# Redesigning a three-helix grip on thymidylate kinase

The target is thymidylate kinase, an enzyme that phosphorylates dTMP on the way to making DNA building blocks. The chain used here may be only one domain of it.

Target sequence: MAYVISLQGPMASGKTTLAKRLERCGFSVIYENPYPIVEKRKRLKLDMNSKEGFIANQKMFIEAKIKDFQNAKGSVVIFDRGPEDIEFYTLFYPMVIGKEWDIEIELKDELYKLRECRSDAIFYLDVSESNLYDRKNNDRTRNRSTFEEQFKLVETEKDWYKQFPVTYVDTNRLAVDALESYFAKWLKGRGV

The binder is a 64-residue minibinder.

Starting binder sequence: SRTPESILPALLTLIPLTESERYRNSPEYRRKVDRARELAMLWAATGSPEAEREMLRLFFQAMQ

Here is the predicted structure of the unmutated complex.
């Protein structure tokens, strides 16, 4: 069973750059790839503002993530966004836009399986609220929404992640010299 | 001990080691860093105290 690490953070956070750096170090990385699902929802002509369209879309993303998680190979695997992010969006987006869709009932089986796919660690690249706007405009895994809705999602997302094994990282510490300083400090704390 | 707070820094530490000129130019250094990565992965997956100790020893050596 793989030890699963998920990288979280908005697109402008350097998350994908960090994932690529870790892959070059020799770690197994599974990248977020929404394109096949986006193409399928276009072929199906899903109304992304309807309950039925949202549910159909989320089923596809949930199933894809479960497949990636179950097929993860190696002792350590790094995900470019983890199962917890898809669960968050599925549960909280309707509430943010004022819809009382019965998501837990409609997606009961999918959510049950998704909840079995937990990251062992979550590495969250903490960024300013200015990146909320970039996240809205560039996130192909989520419905497009207003700035006000995205702001509500960010506040709820911060609360959501409190329940998981999250380590927050200041993105300025990803430069080589900053990482070396961080490592030296970490080793000292371990008694070396 | 093996926790998310301890595993993530260990994995991040491999970035400057593998991006260094020393890693590119010294097969002996490269082997040391590659071994440390293997031990970090074993430690993350299993919690092996032996993997942790040897990983930390190699990290310390790689920083010198």
């Amino acid at each position: 069973m793989a030890y699963v690490i998920s990288l979280q953070g908005p697109m402008a956070s350097g998350k994908t750059t960090l994932a690529k750096r870790l892959e070059r170090c020799g770690f197994s990385v599974i990248y977020e790839n929404p394109y096949p699902i986006v193409e399928k929802r276009k072929r199906l002509k899903l109304d992304m503002n309807s309950k039925e369209g949202f549910i159909a879309n989320q089923k596809m993303f949930i199933e894809a993530k479960i497949k990636d998680f179950q097929n993860a190979k190696g002792s350590v695997v790094i995900f470019d966004r983890g199962p917890e992010d898809i669960e968050f969006y599925t549960l909280f987006y309707p509430m943010v836009i004022g819809k009382e869709w019965d998501i837990e009932i409609e997606l009961k089986d999918e959510l049950y399986k998704l909840r079995e796919c937990r990251s062992d660690a979550i590495f969250y690249l903490d960024v300013s609220e200015s990146n909320l706007y970039d996240r809205k405009n560039n996130d192909r895994t989520r419905n497009r929404s207003t700035f006000e809705e995205q702001f509500k999602l960010v506040e709820t997302e911060k609360d959501w992640y409190k329940q998981f094994p999250v380590t927050y990282v200041d993105t300025n510490r990803l430069a080589v010299d900053a990482l070396e300083s961080y490592f030296a400090k970490w080793l000292k704390g371990r008694g070396v | 001990s093996r926790t998310p707070e301890s595993i993530l820094p260990a994995l991040l530490t491999l970035i400057p080691l593998t991006e260094s000129e020393r890693y590119r130019n010294s097969p002996e250094y490269r082997r040391k860093v590659d071994r440390a990565r293997e031990l970090a992965m074993l430690w993350a997956a299993t919690g092996s105290p032996e993997a942790e100790r040897e990983m930390l020893r190699l990290f310390f050596q790689a920083m010198q």

The target's site combines greasy and charged surface. Its strands contribute Y3, I5, V76, A121, F123, T167 and V169. One helical stretch carries L18, R21, L22, R24 and C25 and runs into the loop residues G26 and F27. Another presents A175, L179, Y182, F183, W186, L187 and R190. S75 and V192 lie in loops.

The starting binder meets this surface with helices 1, 3 and 4. Helix 1 supplies most of the hydrophobic contacts, plus a salt bridge from E19 to target R21. In helix 3, the side chain of R37 hydrogen-bonds to the backbone of C25. In helix 4, E52 pairs with R190.

Every structure and effect described here is computed by a structure prediction model, not measured, and real binding may differ. Each mutant is compared with the working design, meaning the best design so far.

## A44S

The A44S mutant is predicted to be deleterious, a plain loss, so the working design keeps alanine. A44 sits in helix 3, where its small methyl group rests against target Y3. Serine keeps only marginal contact with Y3 and V76. A likely reason is polarity: the added hydroxyl gains no listed partner beside an aromatic ring.

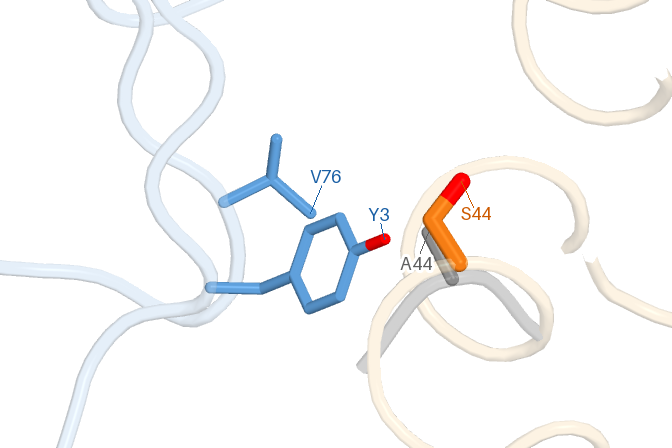
A44S in close-up, with the old side chain in gray, the new one in orange, and target residues Y3 and V76 in blue. Dashes in these pictures mark polar contacts in a single prediction; some don't hold up in repeat predictions, and the text doesn't count them.

## E5Q + E19R

This double mutant is much less likely to bind, by the model, and neither replacement is kept. Both residues are in helix 1. E5 has only slight contact with target V166 and T167, while E19 forms the salt bridge with R21. The model finds no dependable placement for the mutant, so its new contacts cannot be read. Putting arginine opposite R21 probably swaps attraction for repulsion, though this pair alone cannot apportion the loss.

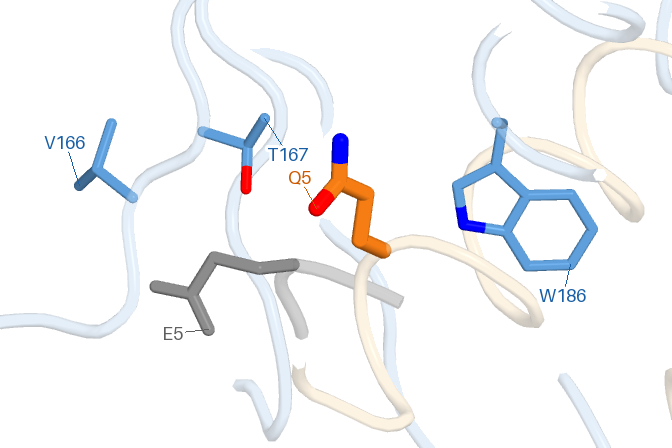
E5Q, laid onto the earlier design's pose, near target residues V166, T167 and W186.

## L8I

L8I brings a large predicted loss and is set aside. In the working design, L8 of helix 1 lies against target F123. Isoleucine is equally greasy and the same size, so lost hydrophobicity is not the explanation. The different branching may fit this spot poorly, but the mutant's placement is too uncertain to show how.

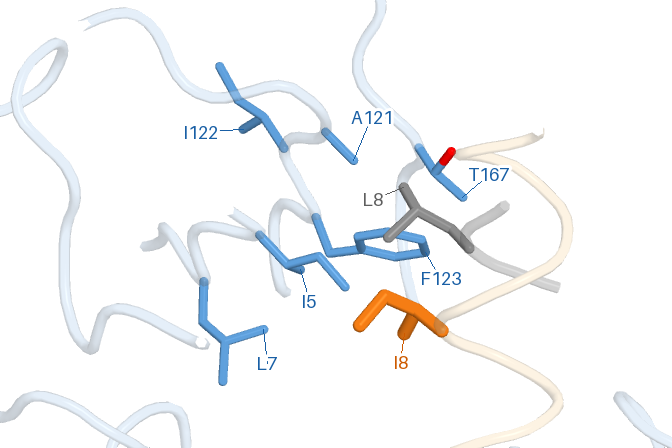
L8I beside target residues I5, L7, A121, I122, F123 and T167.

## P4V + A44G

Together, these replacements are predicted to impair binding severely, and the working design stands. P4, near the start of helix 1, touches target A121 and P165; A44, in helix 3, touches Y3. Glycine removes the methyl group that meets Y3, which may contribute. With both positions changed and no reliable pose, the share owed to each remains open.

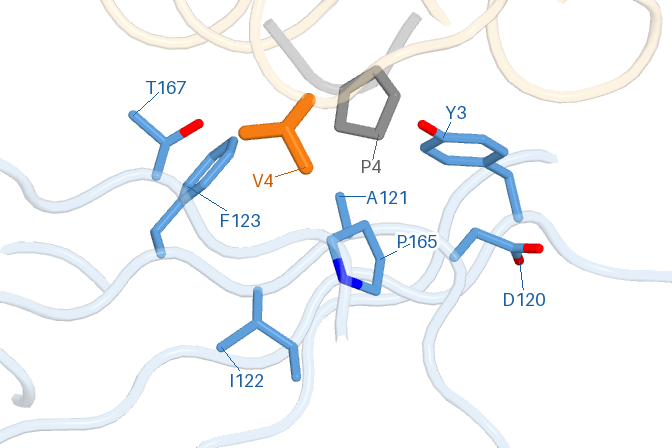
P4V near target residues Y3, D120, A121, I122, F123, P165 and T167.

## I7V + A10Y

Predicted affinity is far lower for this mutant, and both original residues stay. I7 packs against target Y3 from helix 1, and A10, one turn along, just grazes W186. Valine is slightly smaller than isoleucine, while tyrosine is far bulkier than alanine. The bulk at position 10 may be hard to accommodate, but the two effects are not separated, and the model offers no trustworthy interface to inspect.

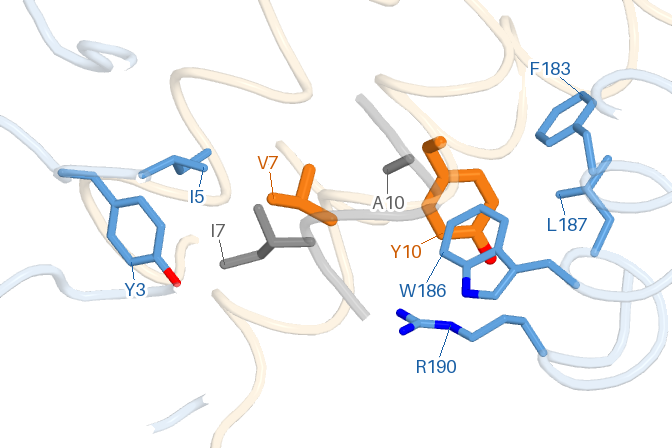
I7V and A10Y, laid onto the earlier design's pose, with target residues Y3, I5, F183, W186, L187 and R190.

## M41R + A44G

The model predicts a strongly deleterious effect, so neither replacement is carried forward. Both positions are in helix 3: M41 covers target F27 and V76, and A44 meets Y3. Arginine brings a positive charge to a mainly hydrophobic patch, a plausible source of trouble, while glycine gives up a small contact. The binding arrangement becomes uncertain, and the blame cannot be divided.

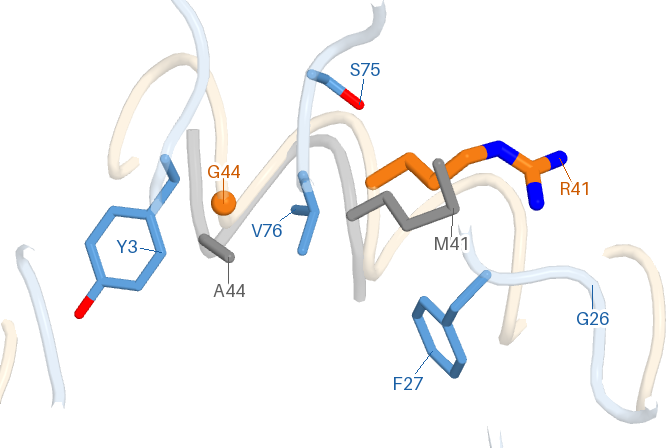
M41R and A44G, laid onto the earlier design's pose, near target residues Y3, G26, F27, S75 and V76.

## P4L

P4L alone is predicted to cause a large loss, and proline remains in the working design. P4 rests on target A121 and P165. Leucine is also hydrophobic, so greasiness by itself does not satisfy this position. The original contacts do not explain why the change costs so much, and the mutant gives no firm pose to consult.

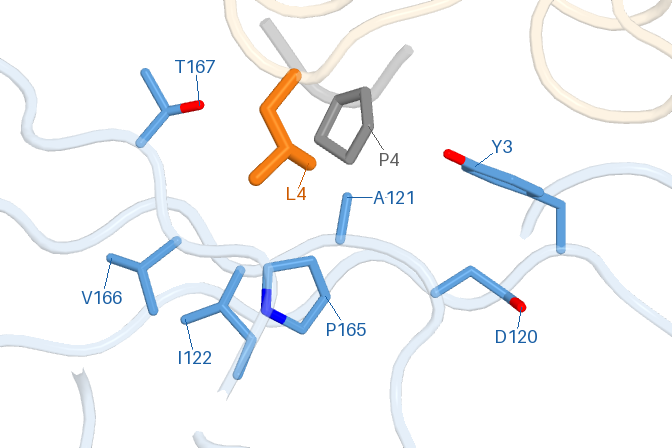
P4L near target residues Y3, D120, A121, I122, P165, V166 and T167.

## E19M + L56M

This pair is predicted to be highly deleterious, and both residues revert. E19, in helix 1, holds target R21 through a salt bridge; L56, in helix 4, packs against W186 and V192. Methionine cannot replace the negative charge at position 19, a probable cost. At position 56 it is still hydrophobic, so the effect there is harder to guess. With the docking unresolved, the two cannot be told apart.

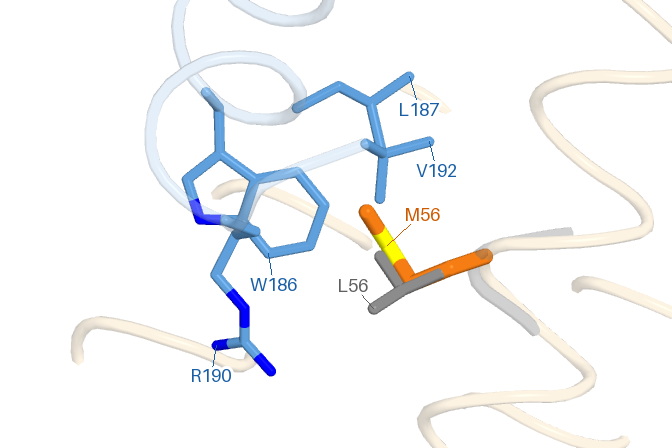
L56M, laid onto the earlier design's pose, near target residues W186, L187, R190 and V192.

## E19R

On its own, E19R is far less likely to bind, by the model, and glutamate stays. This replacement puts a positive side chain where a negative one had paired with target R21. Like charges facing each other are the likely problem. The single mutant shows that this change is enough for a large predicted loss without E5Q, although no settled pose shows where the arginine would go.

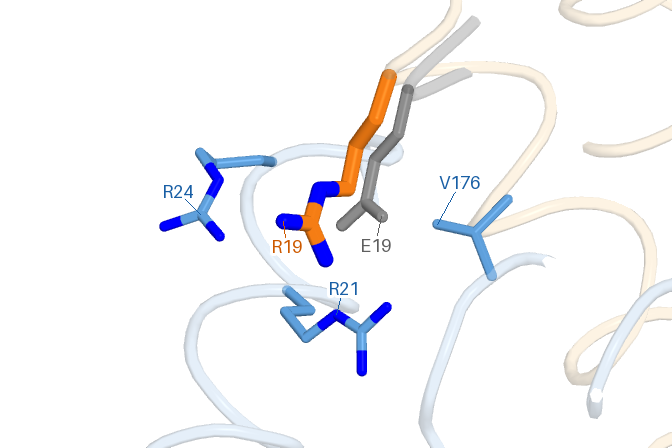
E19R, laid onto the earlier design's pose, near target residues R21, R24 and V176.

## F60K

F60K is predicted to be beneficial, a plain gain, and lysine joins the working design. Position 60 is in helix 4, where phenylalanine had packed on target V192. Lysine keeps that contact, and neighboring L56 now also touches R190. Lysine's long hydrocarbon chain can probably cover V192 while its charged end remains in water, which would suit the edge of an interface.

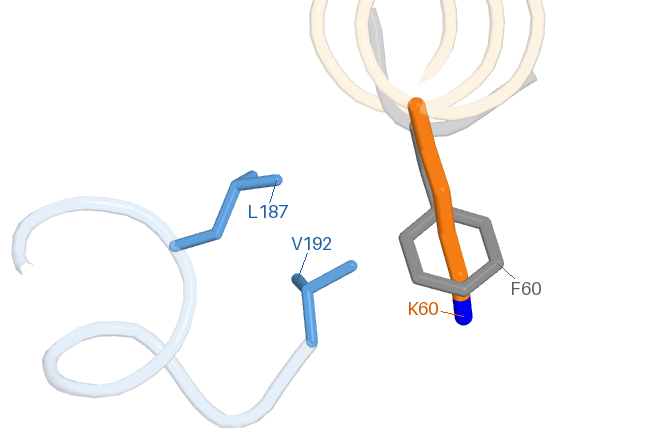
F60K beside target residues L187 and V192.

## R37I

Here the model expects a large loss, and R37 is retained. From helix 3, its side chain hydrogen-bonds to the backbone of target C25 and packs along G26 and F27. Isoleucine could still offer a greasy surface, but it cannot make that hydrogen bond, which is the likeliest cost. The model no longer places the binder with any assurance.

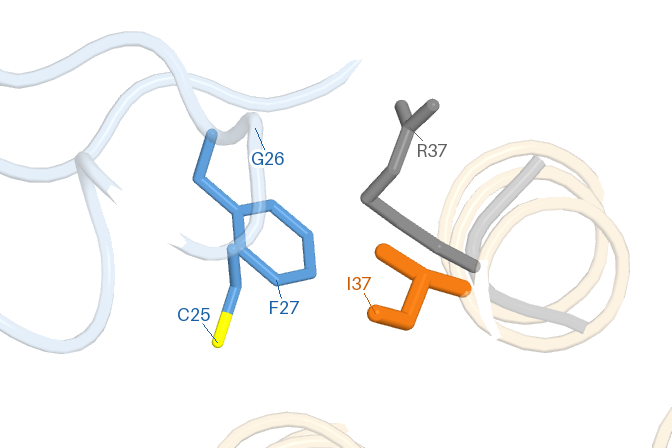
R37I, laid onto the earlier design's pose, near target residues C25, G26 and F27.

## M41F

M41F is predicted to impair binding, by a plain margin, so methionine stays. Phenylalanine holds on to target F27 and V76 in helix 3 and adds G26. Meanwhile, binder R37 loses its packing against G26 and F27. The rigid, bulky ring may be crowding R37 out, making this a trade rather than an addition.

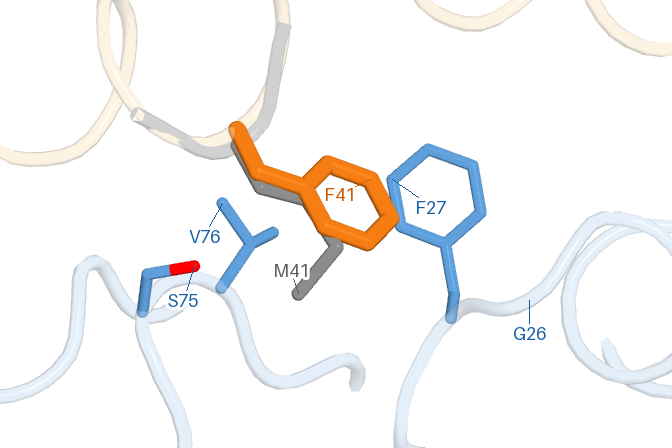
M41F near target residues G26, F27, S75 and V76.

## P9L

Predicted affinity is higher for P9L, a plain improvement, and leucine enters the working design beside K60. Position 9 is in helix 1, and both the old and new residues pack against target Y182 and W186. Nearby L8 gains V169, while A44 gives up Y3. Leucine's larger, more flexible hydrophobic side chain probably suits this aromatic surface.

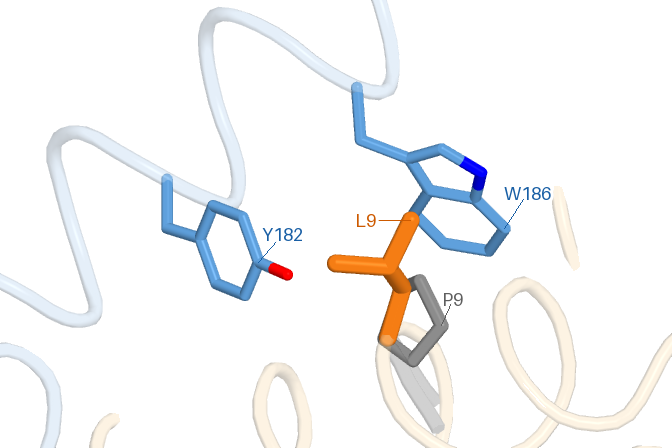
P9L beside target residues Y182 and W186.

## L11E

L11E is predicted to be strongly deleterious and is not kept. L11 lies in helix 1 against target F27. Glutamate puts a negative charge in that hydrophobic contact, and the cost of burying it probably outweighs anything it could offer. The model cannot commit to a pose, so any replacement contacts remain unknown.

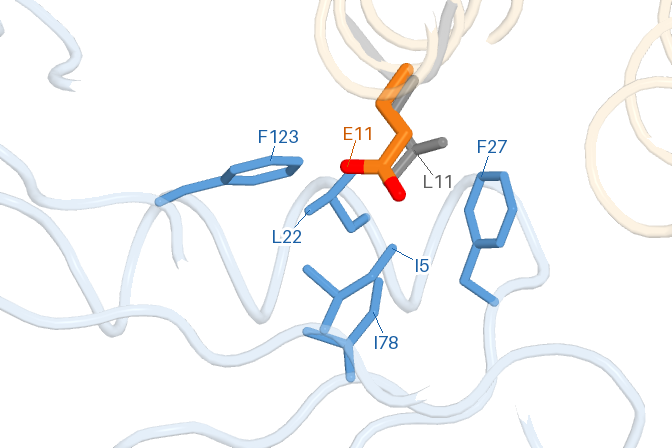
L11E, laid onto the earlier design's pose, near target residues I5, L22, F27, I78 and F123.

## L9D + A10D

This double mutant carries a large predicted loss, and the working design keeps L9 and A10. The binder shifts to a different pose: D9 now lies against target Y35 instead of Y182 and W186, and D10 has no lasting contact. Two negative charges on a face that had met hydrophobic rings probably disfavor the original arrangement, although their separate effects are unknown.

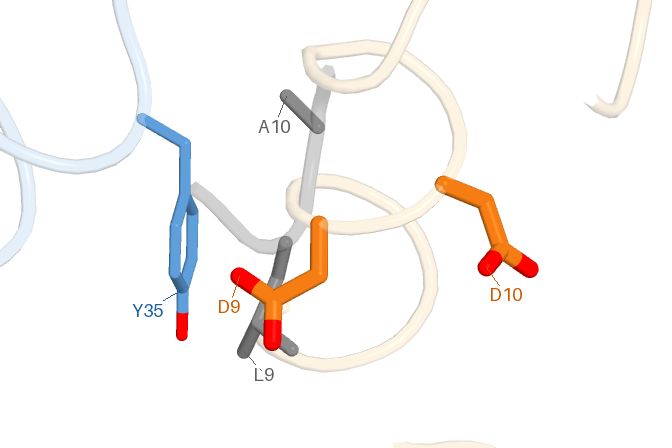
L9D and A10D in the new pose, with the old binder laid onto it, near target residue Y35.

## A10L

A10L is predicted to be deleterious, a plain loss, and alanine is retained. Yet the contacts seem to improve: L10 packs on target F183 and W186, where A10 had only grazed W186, and L56 gains L187. These contacts do not account for the result. Leucine's extra size may carry a cost that they do not reveal.

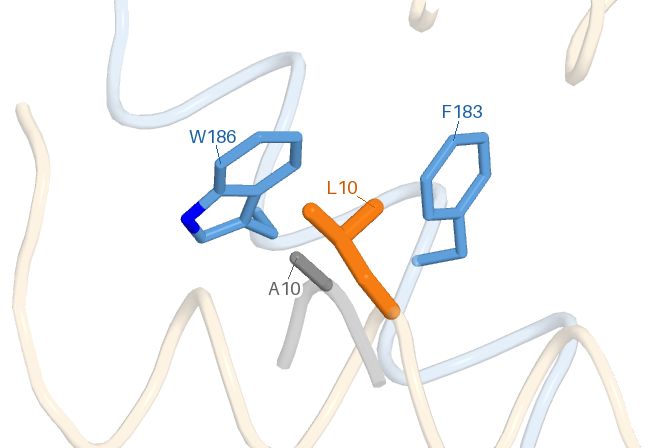
A10L beside target residues F183 and W186.

## P16E + M41Q

Together, these replacements are predicted to improve binding, a plain gain, and both enter the working design. In helix 1, P16 had packed on target L179; E16 gives that up and comes only lightly near R21, whose charge is opposite. In helix 3, Q41 keeps M41's contacts with F27 and V76. Elsewhere, W43 gains W186. Glutamine's similar length probably helps it preserve the old contacts, but the gain belongs to the pair.

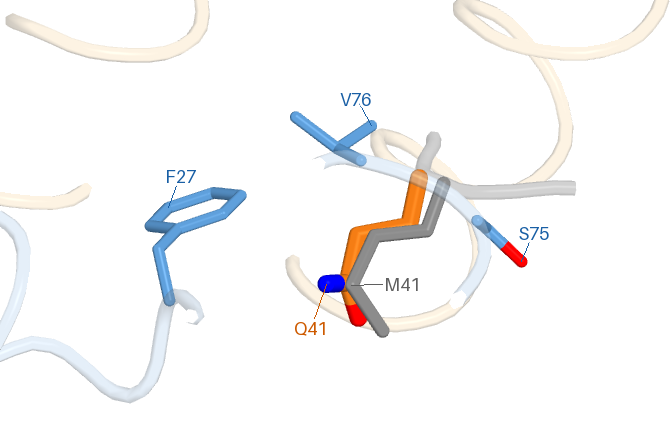
M41Q near target residues F27, S75 and V76.

## F59M

F59M is predicted to be neutral, so the working design keeps phenylalanine. In helix 4, both side chains pack against target F183. Methionine is also large and hydrophobic, which probably explains why the exchange makes so little difference: an aromatic ring does not appear essential here.

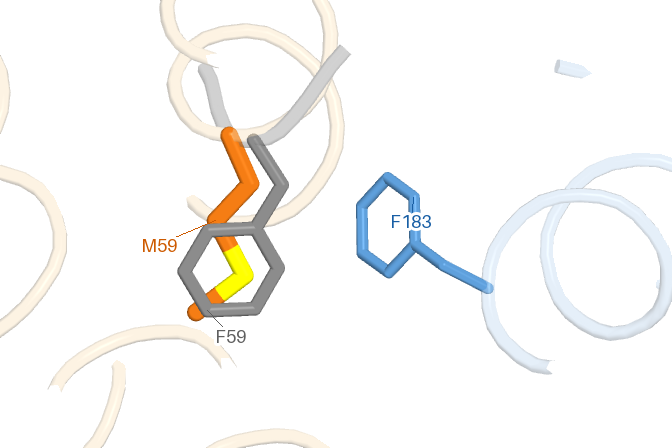
F59M beside target residue F183.

## The best design

The overall best is the working design after P16E + M41Q. It differs from the start by P9L, P16E, M41Q and F60K, and its predicted gain over that start is large.

Final binder sequence: SRTPESILLALLTLIELTESERYRNSPEYRRKVDRARELAQLWAATGSPEAEREMLRLFKQAMQ

The model is confident in this interface. L9 meets target L179 and Y182, while L8 covers F123 and V169. E19 still pairs with R21, and R37 still holds the backbone of C25. On helix 4, E52 pairs with R190 and hydrogen-bonds to W186; L56 packs on F183, W186 and L187; and K60 now rests on L187.

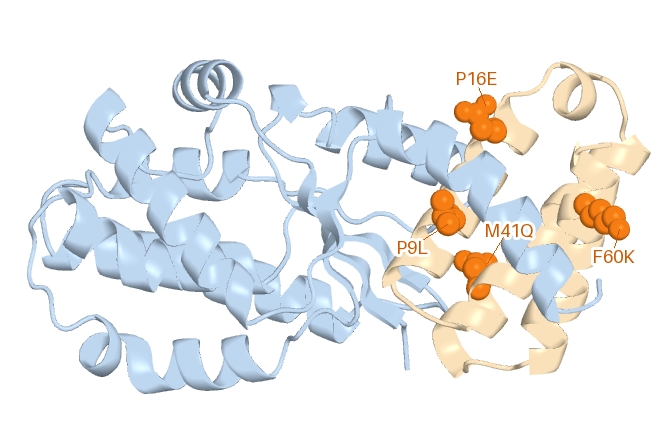
The whole final complex, with the target in pale blue, the binder in pale orange, and side chains that differ from the start as orange spheres.

## What this target wants from a binder

The predictions favor a hydrophobic helix 1 fitted closely to the target. Position 8 favors leucine over isoleucine against F123. Position 11 favors leucine over glutamate beside F27. Position 9 favors leucine over proline near the aromatic helix; aspartate there fared badly, but only alongside A10D. Position 4 favors proline: leucine alone is costly, and valine failed in company with A44G. At position 10, small alanine is preferred to leucine, while tyrosine and aspartate were tried only in losing pairs.

Polar anchors matter where they have a definite partner. Position 19 needs a negative charge for target R21: arginine alone is very costly, and methionine did poorly in a pair. Position 37 favors arginine, whose side chain reaches the backbone of C25; isoleucine cannot. E52 looks useful opposite R190, but no replacement tested it.

Helix 3 has little room to spare. Alanine is preferred to serine at position 44, while glycine appeared only in losing pairs. Position 41 seems to suit a flexible, uncharged side chain: phenylalanine is worse than methionine, arginine failed in a pair, and glutamine succeeded alongside P16E, so its own contribution is uncertain.

Helix 4 is more forgiving where tested singly. Position 59 accepts phenylalanine or methionine against F183, and position 60, at the edge, favors lysine over phenylalanine. Overall, the predictions advise against placing charge in the greasy center, setting positive charge opposite R21, or adding bulk simply to collect more contacts.